# Side-chain replacements in a minibinder against a CHRD domain

Target, a CHRD domain-containing protein from Pseudomonadota: MPPVQTLAVGSGTIDVAADGTVSGSVKTTGVDGMAAHIHHGAAGANGPVIIPLTKGDAGTWSVPAGAKLTPEQMKAYQAGELYVNVHSAANKGGEVRAQLKP

Starting design, a 63-residue minibinder: MRTRFFLVPNARGAEASVEIRIRLRDRGREREYRARLPLPRGFSPEQAAEILRRLYRLVYESQ

Predicted starting complex, target first:
């Protein structure tokens, strides 16, 4: 499979509190997202889902209430090894992505 | 700790990338959005320009 050939984009804000509580939202355009998640993975790598995001209206995704990072996941966040990913039918491994840098 | 970011097309194995930073002043405060757009083989300059245009629109519409 060649690299993803899309012009989809998005933007978002994620807040991580000192106790690991996560909040925030993501909005995309140009993609019909099936699912969105925060994953553990360094830039250029894929990794497991940590937090599934809740689908809202018109390309919007939210961190669900009560979402929290473990201490290990907090270390990954501080190292820039968490990313947000939006998956589509055409790109089940992910169409658009952002590394989270505190 | 707040992270502001752009999501951009995903590409693996690209050795080239472009870093996009858009800074805006909102209510006397500066906010910065960042993206690193991979430039895999076959990704044209026109596609990169369109991505940038779309990122700009997202920032403009979020005000």
């Amino acid at each position: 499979m060649p690299p993803v050939q899309t012009l989809a984009v998005g933007s978002g804000t994620i807040d991580v509190a000192a106790d690991g509580t996560v909040s925030g939202s993501v909005k995309t355009t140009g993609v019909d997202g099936m699912a969105a998640h925060i994953h553990h993975g360094a830039a250029g790598a894929n990794g497991p889902v940590i937090i599934p995001l809740t689908k809202g209206d018109a390309g919007t995704w939210s961190v669900p209430a009560g979402a929290k990072l473990t201490p290990e996941q907090m270390k990954a966040y501080q190292a820039g090894e968490l990313y947000v990913n939006v998956h589509s039918a055409a790109n089940k491994g992910g169409e658009v992505r952002a590394q989270l840098k505190p | 700790m707040r992270t502001r970011f752009f999501l951009v097309p995903n590409a693996r194995g690209a050795e080239a990338s472009v870093e996009i930073r858009i800074r805006l002043r909102d209510r006397g405060r500066e906010r910065e959005y960042r993206a690193r757009l991979p430039l895999p083989r076959g990704f044209s300059p026109e596609q990169a320009a369109e991505i940038l245009r779309r990122l700009y629109r997202l920032v403009y519409e979020s005000q």

## The site

The binder's first strand lies between two target strands. Binder M1, T3, F5 and L7 form backbone hydrogen bonds with target V16, I14, G12 and G10, while binder V8 and N10 pair with target R97 and E95. Alongside, the binder's helix covers target L7 and V9. All structures and effects on binding described here come from computation, and none is measured.

Each step makes one or more replacements in the binder and is compared with the running best, initially the starting design.

## The first strand and the adjoining loop

Step 1 makes the replacement L7P, and predicted binding is greatly reduced. Binder L7 pairs with the backbone of target G10 and rests against target S11, V26, V96 and R97. Proline lacks an amide hydrogen and fits poorly within a sheet, which probably explains why the variant cannot be docked with confidence.

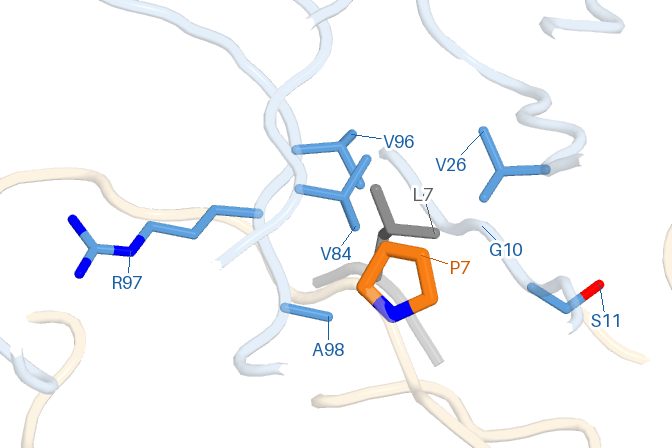
L7P beside target G10, V26, V96 and R97, with the old side chain gray, the new one orange and target residues blue. The close-ups each come from a single predicted structure, whose polar contacts are dashed; the text goes by what most predictions agree on, which may be fewer bonds.

Step 2 combines V8W, P9Q and F43L, sharply reducing predicted binding. Binder V8 pairs with target R97, P9 lies against target T6, and F43 grazes target Q5 and T6. No reliable complex emerges. A bulky tryptophan may crowd the strand, but the replacements cannot be judged separately.

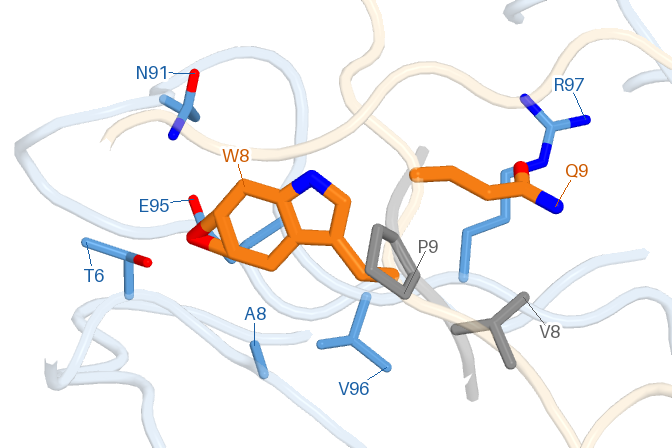
V8W and P9Q with target T6, E95, V96 and R97.

With P9L in step 3, predicted binding is again much reduced. The binding mode becomes uncertain, although leucine could in principle cover target T6 as proline does. Proline's rigid ring may instead be needed to shape the end of the binder strand, which would also fit step 2.

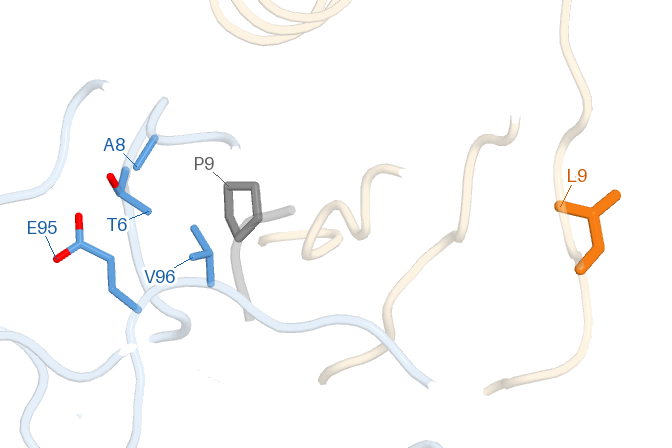
P9L, laid onto the earlier design's pose, near target T6, A8 and V96.

Step 4 introduces R12T and improves predicted binding. In the binder loop, R12 only brushes target N46, whereas threonine settles against target G44. Binder N10 gains contact with target R97 and binder R36 with target A43, while binder Q47 leaves target L7. A short polar residue plausibly suits this spot better than a long cation near target R97. The variant becomes the running best.

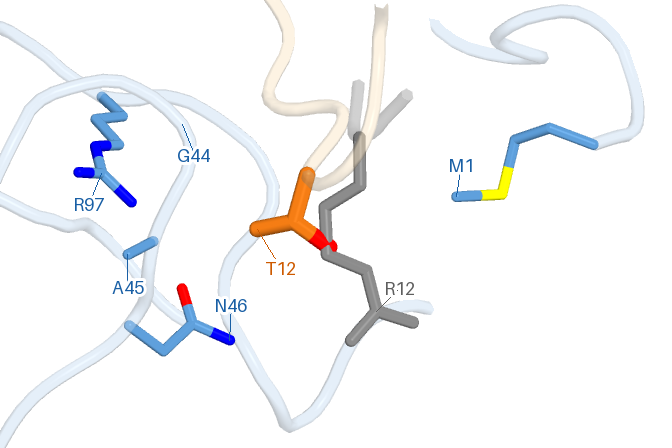
R12T near target G44, N46 and R97.

Step 5 brings together T12I, F43Y and E50R, and predicted binding is heavily reduced. The replacements remove the threonine hydroxyl near target G44, add a hydroxyl near target P3 and reverse a helix charge beside target L7. With no trustworthy pose, their individual effects remain unclear.

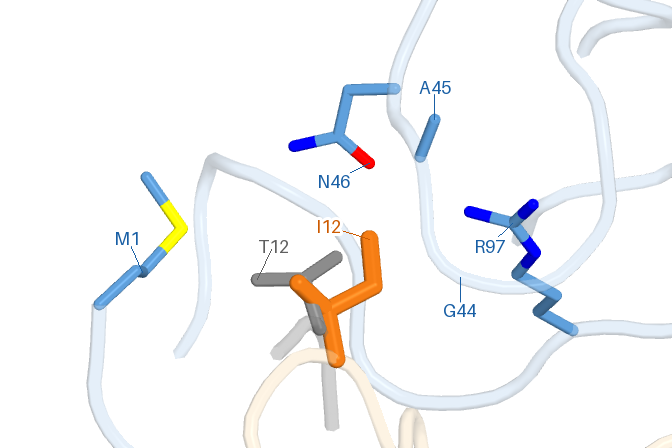
T12I near target G44, A45, N46 and R97.

## The N-terminus and the rim

In step 6, M1F reduces predicted binding by a large margin. Phenylalanine keeps the backbone bond to target V16 and adds packing against target V16 and Y77. Binder L7 and N10 also gain contacts, while binder R36 loses target A43. These changes do not explain the decline, and show that more contact need not mean a better design.

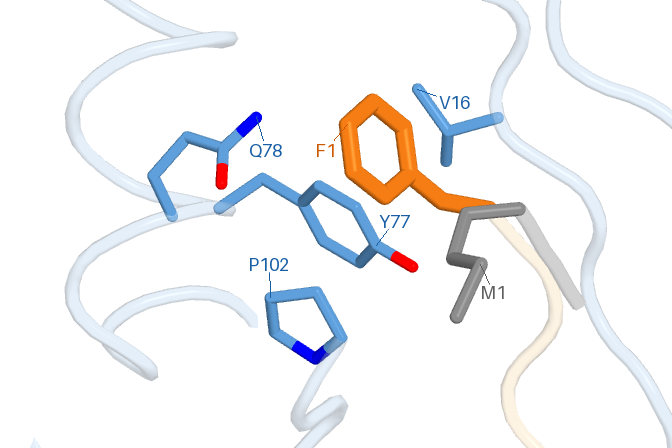
M1F with target V16, Y77, Q78 and P102.

M1H, R2W and Y33Q make up step 7, where predicted binding is strongly reduced. No dependable pose is found. Tryptophan cannot reproduce the salt bridge from binder R2 to target D15, which is one possible cause. However, histidine also alters the residue paired with target V16, and glutamine removes an aromatic ring near target S11.

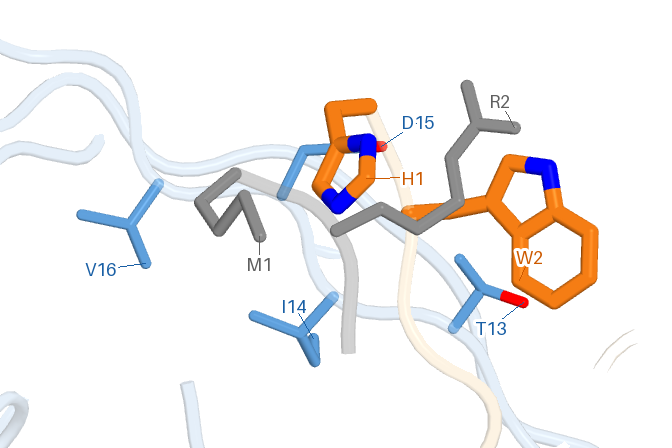
M1H and R2W, laid onto the earlier design's pose, beside target T13, D15 and V16.

Step 8 tests F43N, which reduces predicted binding. Binder F43 makes only glancing contact with target P3, and asparagine has an equally faint one with target Q5. So small a change at the interface suggests that the ring may serve the binder's own packing.

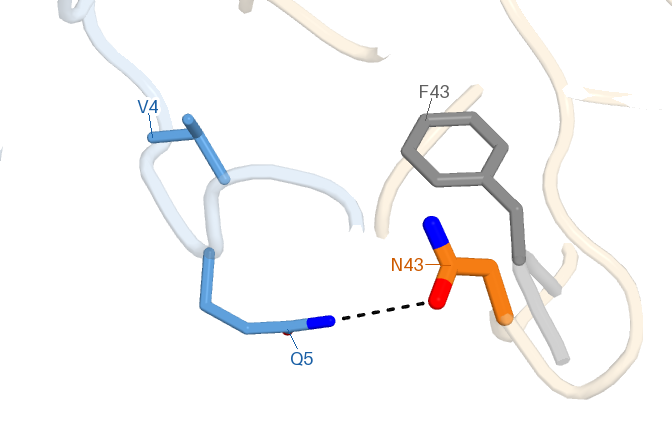
F43N near target V4 and Q5.

Predicted binding is improved in step 9 by A11N, Y33W and E46D together. Binder N11 just reaches target V4, W33 skims target S11 as tyrosine did, and D46, like the glutamate before it, makes no lasting target contact. The clearer changes occur elsewhere: binder N10 gains a hydrogen bond to the backbone of target G94 and packing against target V96, and binder Q47 returns to target L7. The benefit may therefore be indirect, and no single replacement can be credited. All three enter the running best.

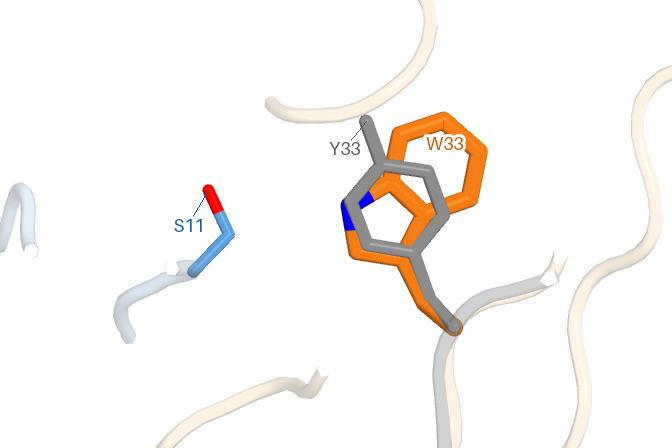
Y33W beside target S11.

Step 10, E19P, leaves predicted binding greatly reduced. Binder E19, on the second strand, forms a salt bridge with target K101, whereas proline makes no persistent target contact. Binder N10 also loses target V96 and gains target V4. Both the missing charge and a distorted strand could contribute.

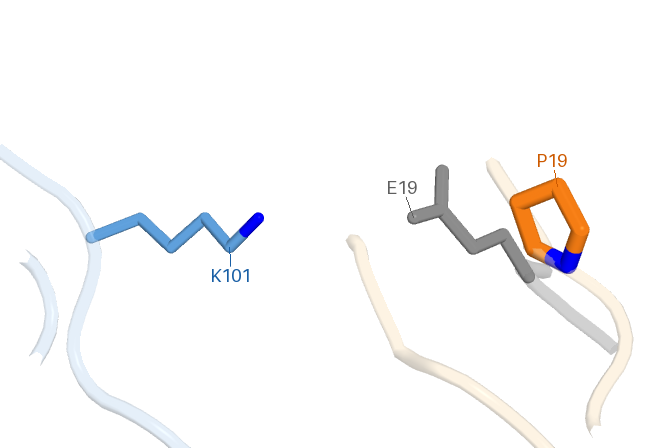
E19P with target K101.

## The helix and its neighbouring strand and loop

Step 11 applies N10E, R36G and Q47G, and predicted binding is reduced. Glutamate keeps the backbone pairing with target E95 but exchanges asparagine's hydrogen bond to target G94 for one to target N85. The glycines give up contact with target A43 and most contact with target L7. Added flexibility, or a new negative charge near target E95, may be responsible.

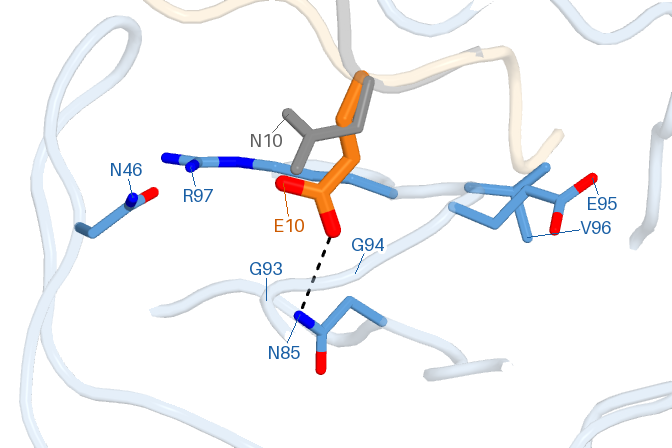
N10E among target N85, G94, E95, V96 and R97.

A large reduction in predicted binding follows F6P in step 12. Binder F6 has only marginal contact with target G10, S11, R97 and A98, yet the variant has no credible docked arrangement. As at position 7, proline probably disrupts the strand that pairs with the target.

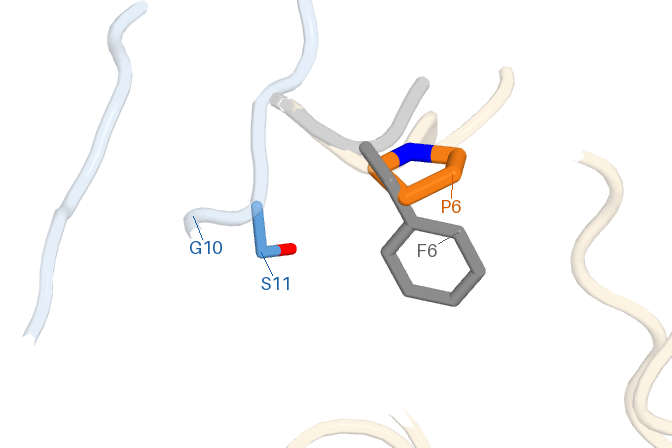
F6P beside target G10 and S11.

For R54Y in step 13, predicted binding is severely reduced. Binder R54 reaches from the helix to hydrogen-bond with the backbone of target L7 and lies along target L7 and V9. A rigid tyrosine is unlikely to match this combination of flexible aliphatic stem and polar tip, and the variant's placement is uncertain.

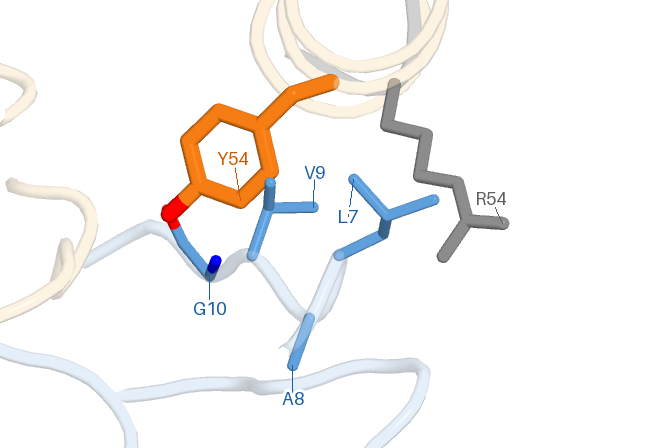
R54Y, laid onto the earlier design's pose, near target L7, A8 and V9.

Step 14 takes E50R alone and reduces predicted binding. Arginine still packs against target L7, and binder N10 and N11 gain contacts. At the far end of the strand, however, binder M1 and T3 lose backbone bonds to target D15, V16 and I14. A positive charge one helical turn from binder R54 may shift the binder, although the link to this distant loosening is unclear.

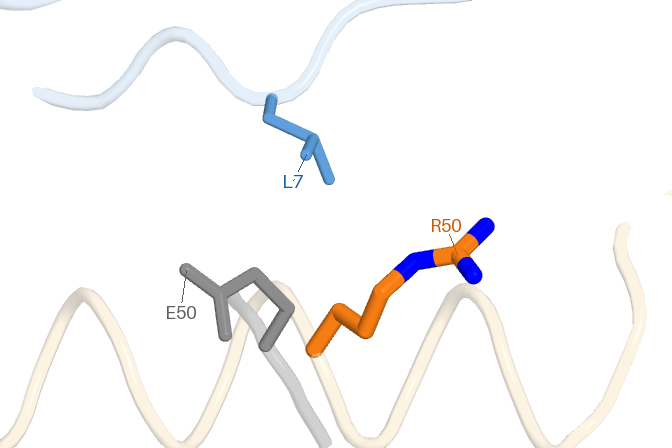
E50R beside target L7.

## The central strand and the periphery

Step 15 combines L7M, N11Q and L58M, with predicted binding much reduced. Binder M7 keeps the pairing with target G10 and reaches target V84 and N85, but loses target S11. Binder Q11 meets target P3, and M58 adds target S11 to its contacts with target V9 and G10. Flexible methionines may pack less snugly than leucines, but the contacts identify no clear cause.

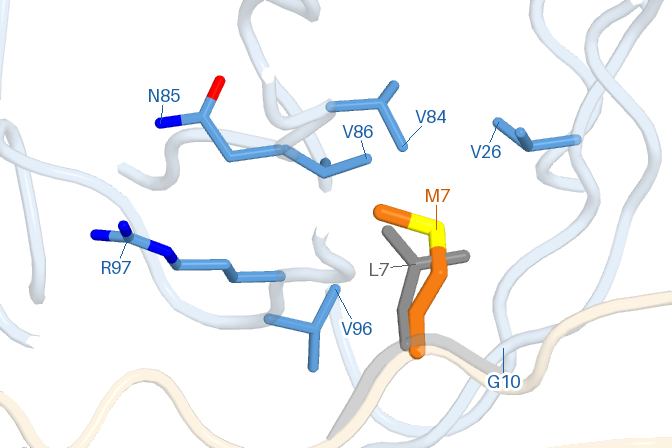
L7M among target G10, V26, V84, N85 and V96.

F6L, in step 16, improves predicted binding. Leucine grazes the same target residues as phenylalanine: G10, S11, R97 and A98. Binder R2, L7 and N10 gain packing against target D15, A98 and G94, respectively, while binder M1 loses its bond to target D15 and binder R36 leaves target A43. The smaller side chain may let the strand settle while preserving the backbone geometry that proline would disturb. It is carried into the running best.

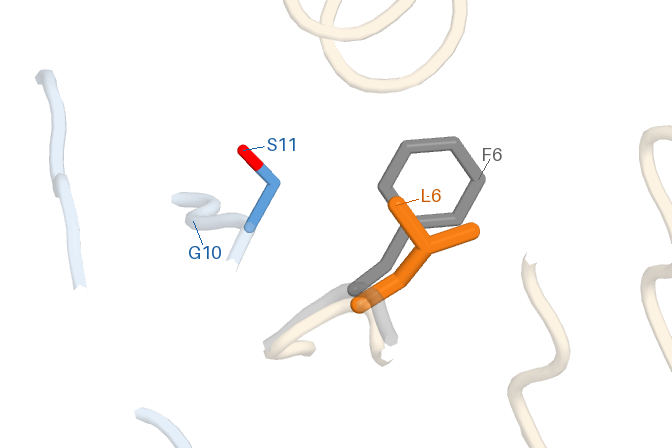
F6L beside target G10 and S11.

Step 17 makes M1Y, L7T and N10V, and predicted binding is sharply reduced. Backbone pairing survives at each position. Binder Y1 adds contact with target Y77 and a hydrogen bond to target Q78, and T7 adds a hydrogen bond to target G10. However, T7 no longer reaches target S11 or V26, and V10 lacks the bond to target G94. Those losses may outweigh the gains, and step 6 also casts suspicion on an aromatic residue at position 1.

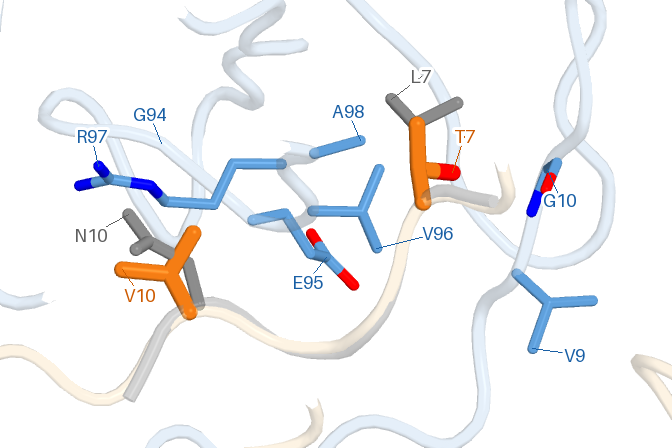
L7T and N10V with target G10, G94, E95, V96 and R97.

With D26H, R36E and R41P in step 18, predicted binding is essentially unchanged. Binder positions 26 and 36 have no stable target contact before or after, and position 41 only skims target P3. Binder T12 gains target A45 and exchanges packing against target R97 for a hydrogen bond. These peripheral positions appear tolerant, and the running best stays as it is.

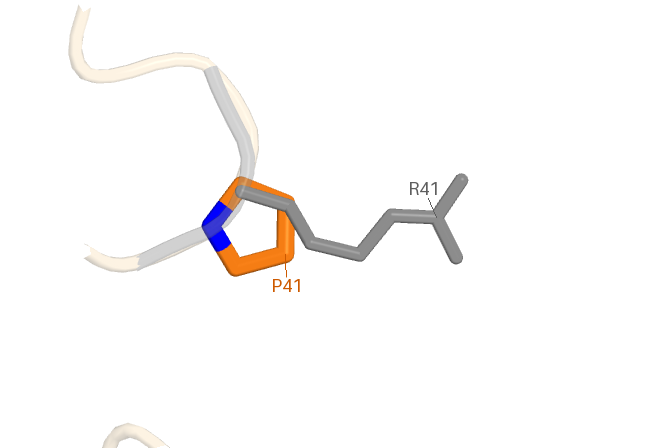
R41P, with no target residue close enough to be drawn.

## What this target wants from a binder

The best design comes from step 16 and carries F6L, A11N, R12T, Y33W and E46D. Its interface is confidently modelled, and its predicted binding is greatly improved over the start.

Final design: MRTRFLLVPNNTGAEASVEIRIRLRDRGREREWRARLPLPRGFSPDQAAEILRRLYRLVYESQ

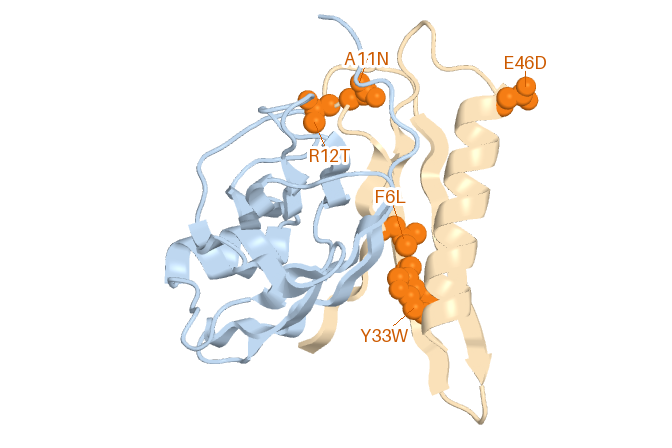
The whole final complex, with the target pale blue, the binder pale orange and side chains that differ from the start as orange spheres.

The predictions favor a regular binder strand that pairs with target G10 to V16 on one side and target E95 and R97 on the other. Binder F5 and L7 supply its hydrophobic centre, against target V26, A98 and their neighbours, although F5 is never varied here. At the N-terminal end, binder R2 offers a positive charge to target D15 and T3 a hydroxyl to target Y77. Leucine is preferred at binder position 6, proline at 9 and the short, polar threonine at 12, with N10 bonding to target G94.

On the helix, the favored designs cover target L7 and V9 with binder I51, L55 and L58, and retain R54 for its bond to the target backbone. They also keep binder E19, E50 and F43. The predictions argue against proline at binder positions 6, 7 and 19, phenylalanine at 1, leucine at 9, asparagine at 43, arginine at 50 and tyrosine at 54. They favor preserving strand pairing and refining the residues around it over adding bulk to collect contacts.